# Designing a minibinder against a Haloarculaceae acetoacetate decarboxylase

The target was an acetoacetate decarboxylase from Haloarculaceae, possibly a single domain of the protein.

Target sequence: MTDSITVSTGHTFELPVSLSATIAGAVFPADRAAVEQRLPAGIAPVGMRADSAAMTVLVVRYDRVGEETIPPYDEVGVLFPAVEAGTRTIPLLSLLRRAVSGYVETLPVTTEPARAFGVDIWGYPKLVADIDVTDEGKTRTATVRADGETLLSAAIQRPPTLPARLSGYNFTLKDDRLLREPTKLRGRVGAWPATSRASVSFGEHPIGRQLGAIDVGDRAILRLAADCTFTIGAGEPIID

Starting binder, 73 residues: MSEKYEKYLDSPEGAQQLLVALILPGSDTISEDDREELEEEFAAAIDEYDKTGDKKKFREDVKKIIEKIRRLL

Computed backbone of the complex, before any changes:
Amino acid sequence: MTDSITVSTGHTFELPVSLSATIAGAVFPADRAAVEQRLPAGIAPVGMRADSAAMTVLVVRYDRVGEETIPPYDEVGVLFPAVEAGTRTIPLLSLLRRAVSGYVETLPVTTEPARAFGVDIWGYPKLVADIDVTDEGKTRTATVRADGETLLSAAIQRPPTLPARLSGYNFTLKDDRLLREPTKLRGRVGAWPATSRASVSFGEHPIGRQLGAIDVGDRAILRLAADCTFTIGAGEPIID
Amino acid sequence: MSEKYEKYLDSPEGAQQLLVALILPGSDTISEDDREELEEEFAAAIDEYDKTGDKKKFREDVKKIIEKIRRLL
């Protein structure tokens, strides 16, 4: 094993890195043109129909990172399901396959080691934030605050889960280069059609205002849950 | 029709994919209360399967859910 990476906090990781996670999430319909304006060249959004896009919101608790390399932390992710340009897609099926992956738009996290871990290795757009995660029954709620302002709030009732393995890709910008990172989830995973059992709202923080400007439907397409091992591999630059 | 879907019933993952694919296009037709009931029925089928490993019972439970979806559409 010759590919260890030391991040700015002094912590050292070997890829691929595995994390133990519990996830609640939801996929919302989103205006395709608005999402396309936020995507780098080389990737395209996926939605319910050919003329639509989606936004995935994930509320994640990480209980273990690698060999306990850094402390446990919480994360809220906003992603746009996406594929490399030119990929043939079938709208609904392509979205179901990519509900928890895609272009990573923002990733508030609770600790500086977690921020450095994601930013330095993959260019994940992490920022340190105050995140309050509460689980009551099947519902996970989160409020994200940064710089004294609310960024987003979410409430998601977890759907049933079952044993599964999922593979996918995340896309990030690192040093102005578009990367594709292989991801795997192994454990219990679930997805179910959503209606009123999932909500997101965006606040006055600048990132919240930018995301709130995207016309996101107030009714989710899907609710998502996972109790899993999440594994992230090395990012590969995408050329053209 | 049900024969067309039999291959998806070989695994819990396939069953979930099939059920979601049947419900989503009809989302304006199937009420939220009915979706909640369908979800609870599927959760019960998963819970029983987790405890017993009984594939035949799981397939029967999912087929009943599919028939209910078709009536609601």

The site was built mainly from strands and loops. Target L162, A191, W192 and P193 offered a nonpolar surface that extended toward L92, L96 and I221, while R188, R197, R219 and R223 supplied positive charge. The binder met it with helices 2 and 3.

Every structure and every change in binding described here comes from computation, not measurement. Each round began from the current lead, the best design up to that point.

## 1. K56E and K63R

The predicted result of K56E with K63R was a neutral change. Both positions lay in binder helix 4 and made no lasting contact with the target before or after, which probably explains why even a charge reversal mattered little. The starting design remained the lead.

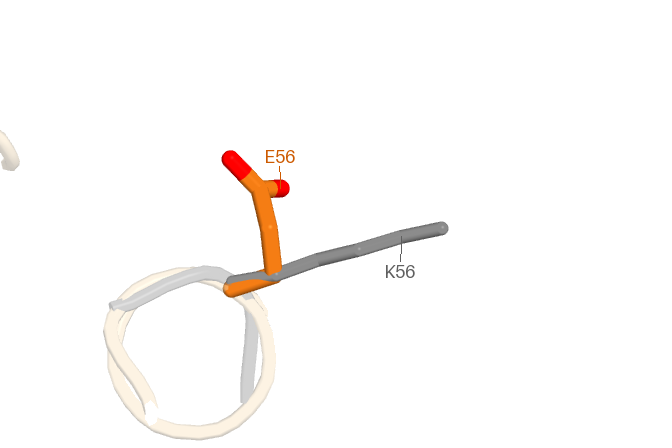
K56E, with no target residue near enough to draw; close-ups show the old side chain in gray, the new one in orange and target residues in blue. Throughout, dashed lines are the polar contacts of just the one model drawn; the text follows the consensus of the predictions, so the two can differ.

## 2. P12Q

Relative to the current lead, P12Q was predicted to bind better. In helix 2, glutamine rested against target L162 just as proline had, while binder E13 lost its contact with that leucine. The contacts did not explain the gain, though glutamine may suit the helix better, since proline lacks a backbone NH for hydrogen bonding. P12Q was carried forward.

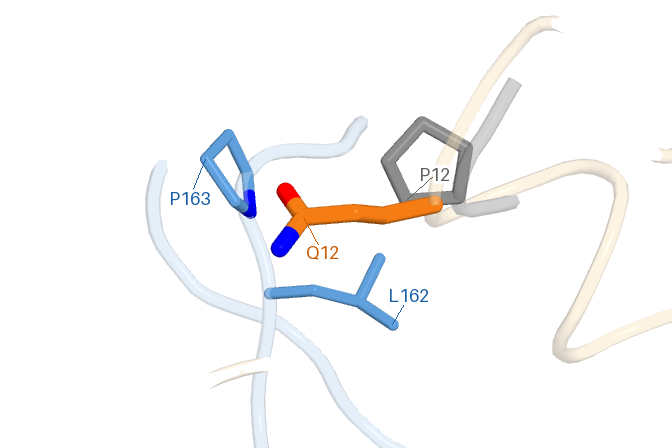
P12Q beside target L162 and P163.

## 3. L19Y

Introduced into this binder, L19Y was a large setback for predicted binding. The helix 2 leucine had lain against target W192, and tyrosine reached P193 as well. However, binder Q16 shifted from target G190 and A191 toward W192, and binder V20 lost W192. The bulkier ring seems to have disturbed its neighbors' fit, and it was discarded.

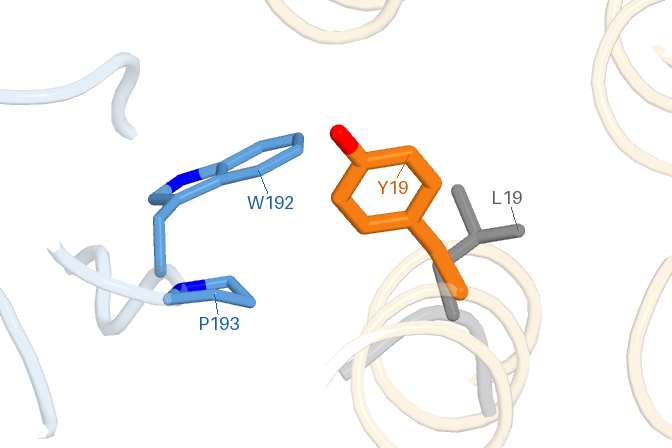
L19Y with target W192 and P193.

## 4. L19A and R35Y

According to the model, L19A with R35Y greatly diminished binding. Alanine still touched target W192, but had much less surface to offer. In helix 3, tyrosine replaced an arginine lying near the like-charged target R219, and settled against P193 and T195. A gap at binder position 19 may have outweighed that relief, although either substitution could have been responsible. Neither was kept.

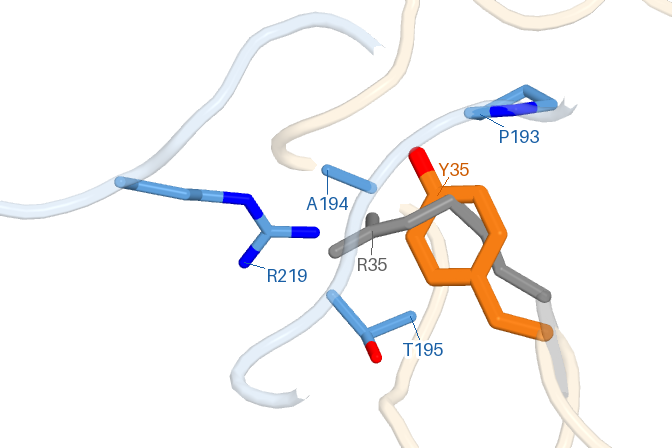
R35Y near target P193, A194, T195 and R219.

## 5. L9I and V20I

It appeared that L9I with V20I left predicted affinity higher. Position 9, in helix 1, had no steady target contact in either form. In helix 2, isoleucine 20 retained valine's contacts with target L96 and P193 and exchanged W192 for A191. Binder R35 gained a backbone hydrogen bond to target W192, while binder I46 lost target L162. The extra carbon at 20 plausibly filled this nonpolar patch better, but it was not tested alone. Both substitutions joined the lead.

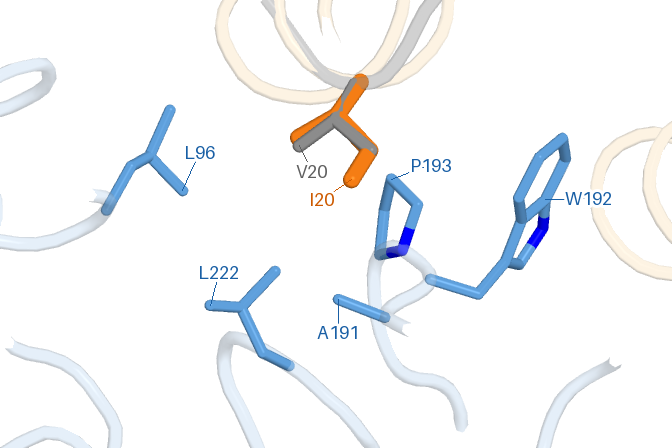
V20I among target L96, A191, W192, P193 and L222.

## 6. K68E

With K68E, affinity was expected to stay put. Neither lysine nor glutamate at this helix 4 position engaged the target, consistent with round 1. The lead was unchanged.

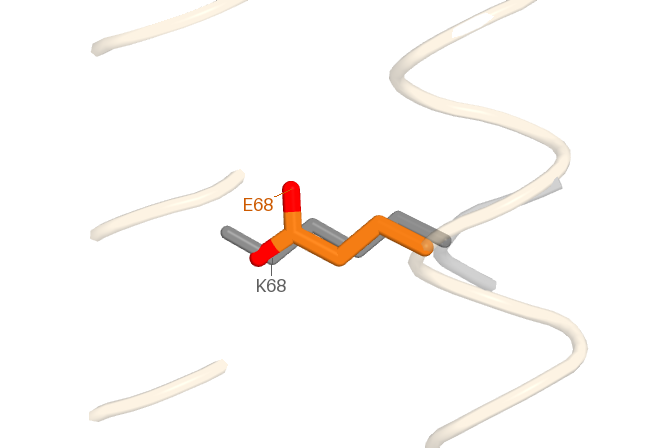
K68E, with no target residue close enough to show.

## 7. E39M and A43I

The computed verdict on E39M with A43I was a large setback. In helix 3, methionine preserved glutamate's packing against target P160 and W192 but could not form its salt bridge to R223. Isoleucine 43 touched target P160, as alanine had. Binder E36 picked up target R223, yet binder D50 lost its bridge to target R188. Lost charge pairing and crowding at 43 were both plausible causes, and the pair was dropped.

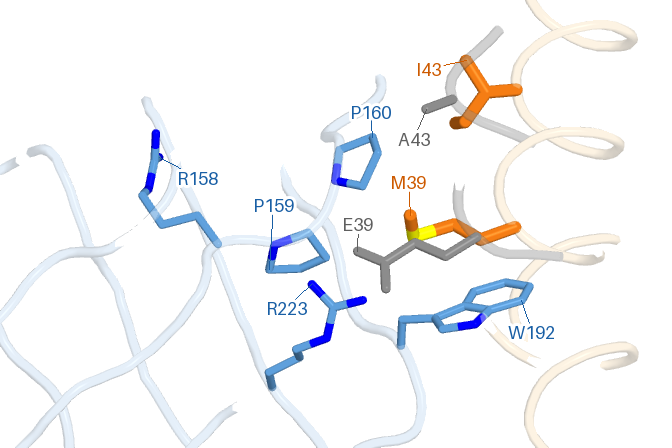
E39M and A43I with target R158, P159, P160, W192 and R223.

## 8. L19V, L24W, E32Y and D50E

Compared with the current lead, the design carrying L19V, L24W, E32Y and D50E was predicted to bind far worse. Valine 19 stayed on target W192, and tryptophan 24 added P193 to leucine's contacts with target M48, L92 and I221. Tyrosine 32 traded hydrogen bonds with target S196 for one with R219, while glutamate 50 maintained the bridge to target R188.

Binder Q16 lost its packing against target G190 and A191, and binder I20 lost target L96. This suggested that helix 2 sat less well, though no single substitution could be blamed. The set was rejected.

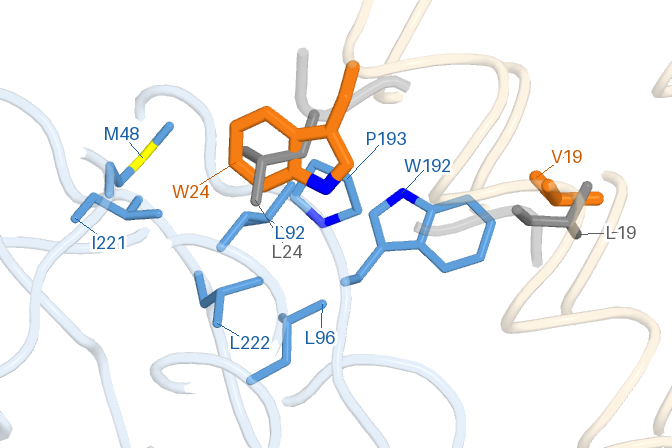
L24W and L19V with target M48, L92, L96, W192, P193, I221 and L222.

## 9. I23Y

In this binder, I23Y was a setback for modelled binding. Both side chains at this helix 2 position lay against target W192 and P193, but with tyrosine, binder R35 lost its backbone hydrogen bond to W192. The larger ring perhaps nudged the two proteins apart there. Isoleucine stayed.

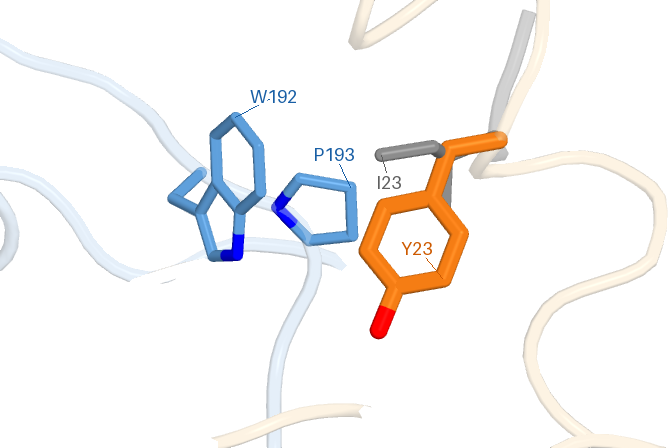
I23Y against target W192 and P193.

## 10. P25A and E40Q

The model indicated that P25A with E40Q sharply weakened binding. Position 25, in the loop after helix 2, only grazed target L92 in either form, and position 40 in helix 3 had no stable partner. Binder I20 and I46 even regained target W192 and L162, respectively, so the contacts did not explain the loss. Proline may have stiffened the loop, or glutamate's charge may have helped near the target's arginines. Neither substitution was retained.

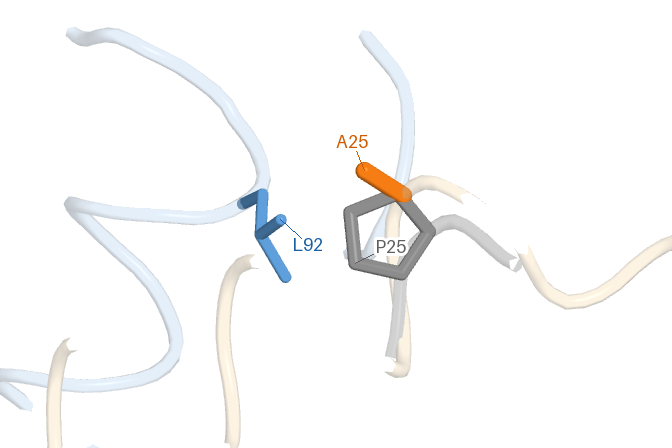
P25A next to target L92.

## 11. Q16V

Q16V appeared to leave predicted affinity much lower. From helix 2, glutamine had lain along target L162, G190 and A191 and hydrogen-bonded to the A191 backbone. Valine, shorter and unable to make that bond, kept only L162. New nonpolar contacts from binder L38, I46 and F58 apparently could not replace this polar anchor, so glutamine remained.

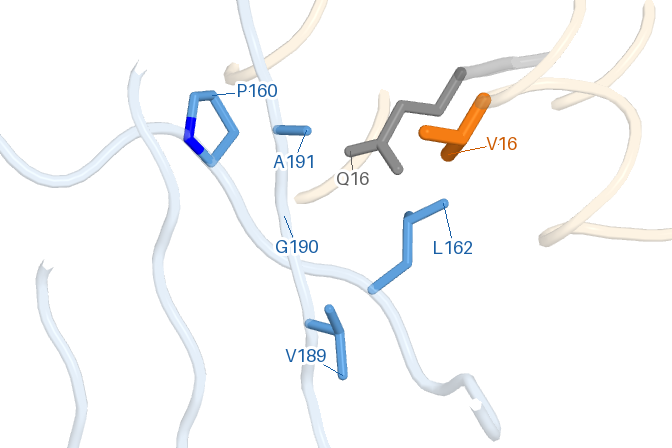
Q16V with target P160, L162, V189, G190 and A191.

## 12. I20E

With I20E, affinity was expected to fall steeply. Isoleucine had nestled among target L96, A191 and P193, whereas glutamate merely brushed L93. The binder shifted position, with its Q12 and Q16 both leaving target L162. The cost of burying a charge in a nonpolar patch probably drove the move. The lead kept isoleucine.

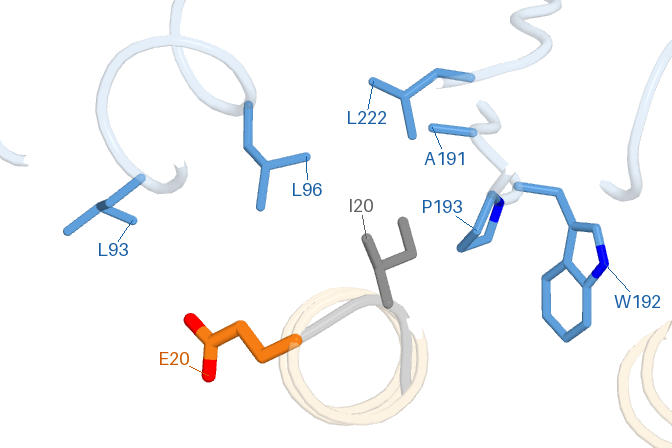
I20E with target L93, L96, A191, W192, P193 and L222.

## 13. I23M, E32L, E36R and L38F

Taken together, I23M, E32L, E36R and L38F were a predicted setback. Methionine 23 held on to target W192 and P193, and phenylalanine 38 only skimmed W192, like the leucine before it. In helix 3, leucine 32 gave up the hydrogen bonds to target S196, and arginine 36 turned a salt bridge with target R197 into a meeting of like charges. These polar losses were the likeliest cause, though neither was isolated. The lead stood.

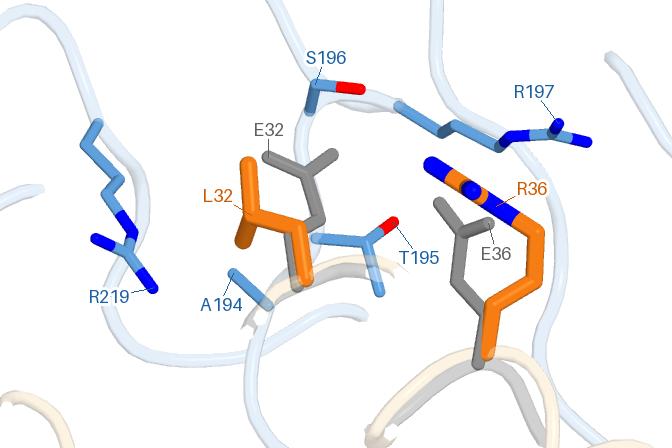
E32L and E36R near target A194, T195, S196, R197 and R219.

## 14. L24I and R35E

Against the current lead, L24I with R35E was predicted to bind worse. At the end of helix 2, isoleucine kept target L92 and gained P193, but lost M48 and I221. Glutamate 35 removed the like-charge pairing with target R219 without forming a salt bridge, and the backbone hydrogen bond to W192 disappeared. Binder E32 also loosened its hold on target S196. Either substitution could have contributed, and both were set aside.

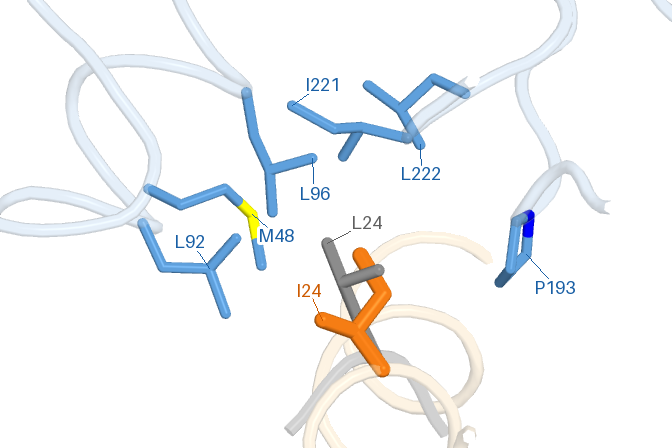
L24I among target M48, L92, L96, P193, I221 and L222.

## 15. E13W and E40L

Added to this binder, E13W and E40L were neutral for predicted binding. Tryptophan in helix 2 spread from target L162 to A164 and L166, while position 40 still had no steady contact. The broader footprint brought no net benefit, and the lead was unchanged. Removing the charge at 40 was tolerated here, which pointed tentatively to P25A as the trouble in round 10.

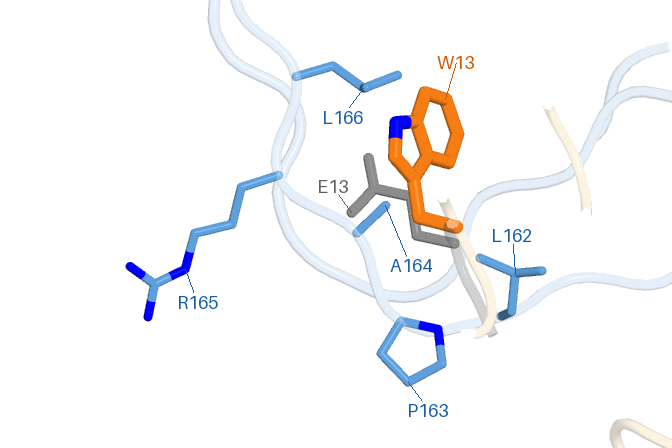
E13W along target L162, P163, A164, R165 and L166.

## 16. I20R and S27N

By the model's account, I20R with S27N strongly diminished binding. Arginine 20 retained isoleucine's partners, reached target L222 and hydrogen-bonded to the A191 backbone. In the binder loop, asparagine 27 lost serine's hydrogen bond to target R219. Binder L24 also lost target M48, and binder R35 its backbone bond to target W192. A charge at 20 may have been costly, as in round 12, but S27N could have shared the blame. Both were discarded.

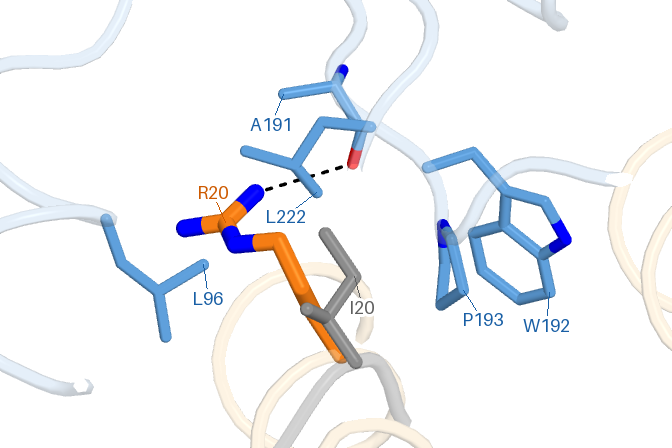
I20R with target L96, A191, W192, P193 and L222.

## 17. E13L, D33E, R35I and D50E

It seemed that E13L, D33E, R35I and D50E together left computed affinity higher. Leucine 13 touched target A164 as well as L162. Isoleucine 35 ended the like-charge pairing with target R219, leaned on T195 and preserved the backbone bond to W192, which glutamate had lost in round 14. Position 33 had no steady contact, and glutamate 50 still bridged to target R188. Binder I20 and I46 regained target W192 and L162, respectively.

Less repulsion and better nonpolar packing offered a reasonable explanation, though the credit could not be divided. All four were carried forward.

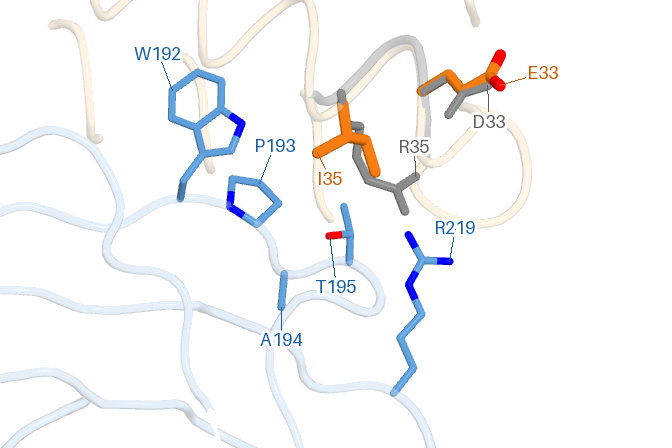
R35I and D33E with target W192, P193, A194, T195 and R219.

## 18. Y5E and I46L

With Y5E and I46L, affinity was expected to increase. Position 5 in helix 1 had no steady target contact either way. In helix 3, leucine 46 met target L162 as isoleucine had, and binder L13 lost target A164. The contacts left the gain unexplained, although leucine's stronger helix preference or added negative charge facing an arginine-rich site might have helped. Both were kept.

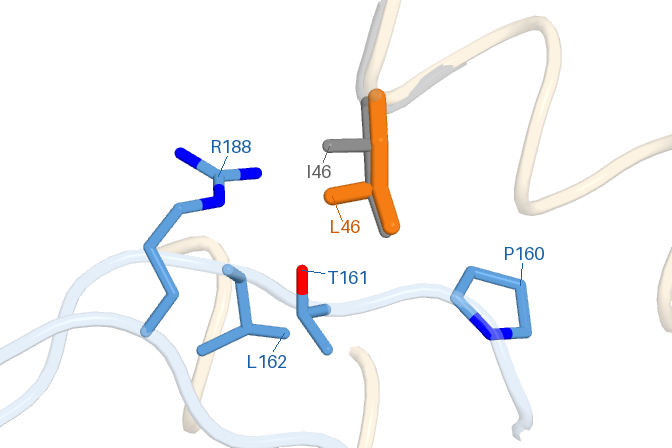
I46L near target P160, T161, L162 and R188.

## The final design

The round 18 design was the best overall and was predicted to bind far better than the start, with a confidently modelled interface. It carried Y5E, L9I, P12Q, E13L, V20I, D33E, R35I, I46L and D50E.

Final sequence: MSEKEEKYIDSQLGAQQLLIALILPGSDTISEEDIEELEEEFAAALDEYEKTGDKKKFREDVKKIIEKIRRLL

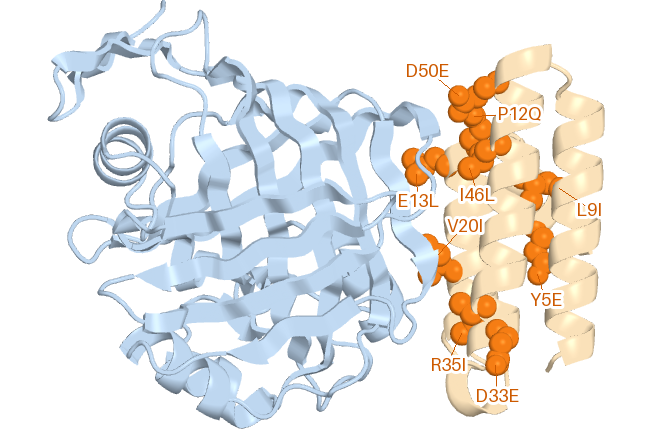
The final complex, with the target in pale blue, the binder in pale orange and side chains that differ from the start as orange spheres.

## What this target wants from a binder

The predictions favored medium-sized aliphatic side chains on helix 2: binder L19, I20 and I23 around target W192 and P193, and binder L24 reaching target M48, L92 and I221. Binder Q16 supplied a hydrogen bond to the target A191 backbone, while binder Q12, L13, F42 and L46 surrounded target L162.

On helix 3, they favored acidic residues, with binder E36, E39 and E50 paired to target R197, R223 and R188, respectively, and binder E32 hydrogen-bonded to target S196. Binder position 35 did best as isoleucine, keeping its backbone bond to target W192. Several of these preferences rested on combined substitutions or on contacts alone.

The clearest things to avoid, by these predictions, were tyrosine at binder positions 19 or 23, valine at 16 and glutamate at 20. Combined rounds also cautioned against arginine at 20 or 36, shrinking L19, removing the charge at 39, and replacing L24, P25, S27 or E32. The charge changes tried on helix 4 made little predicted difference.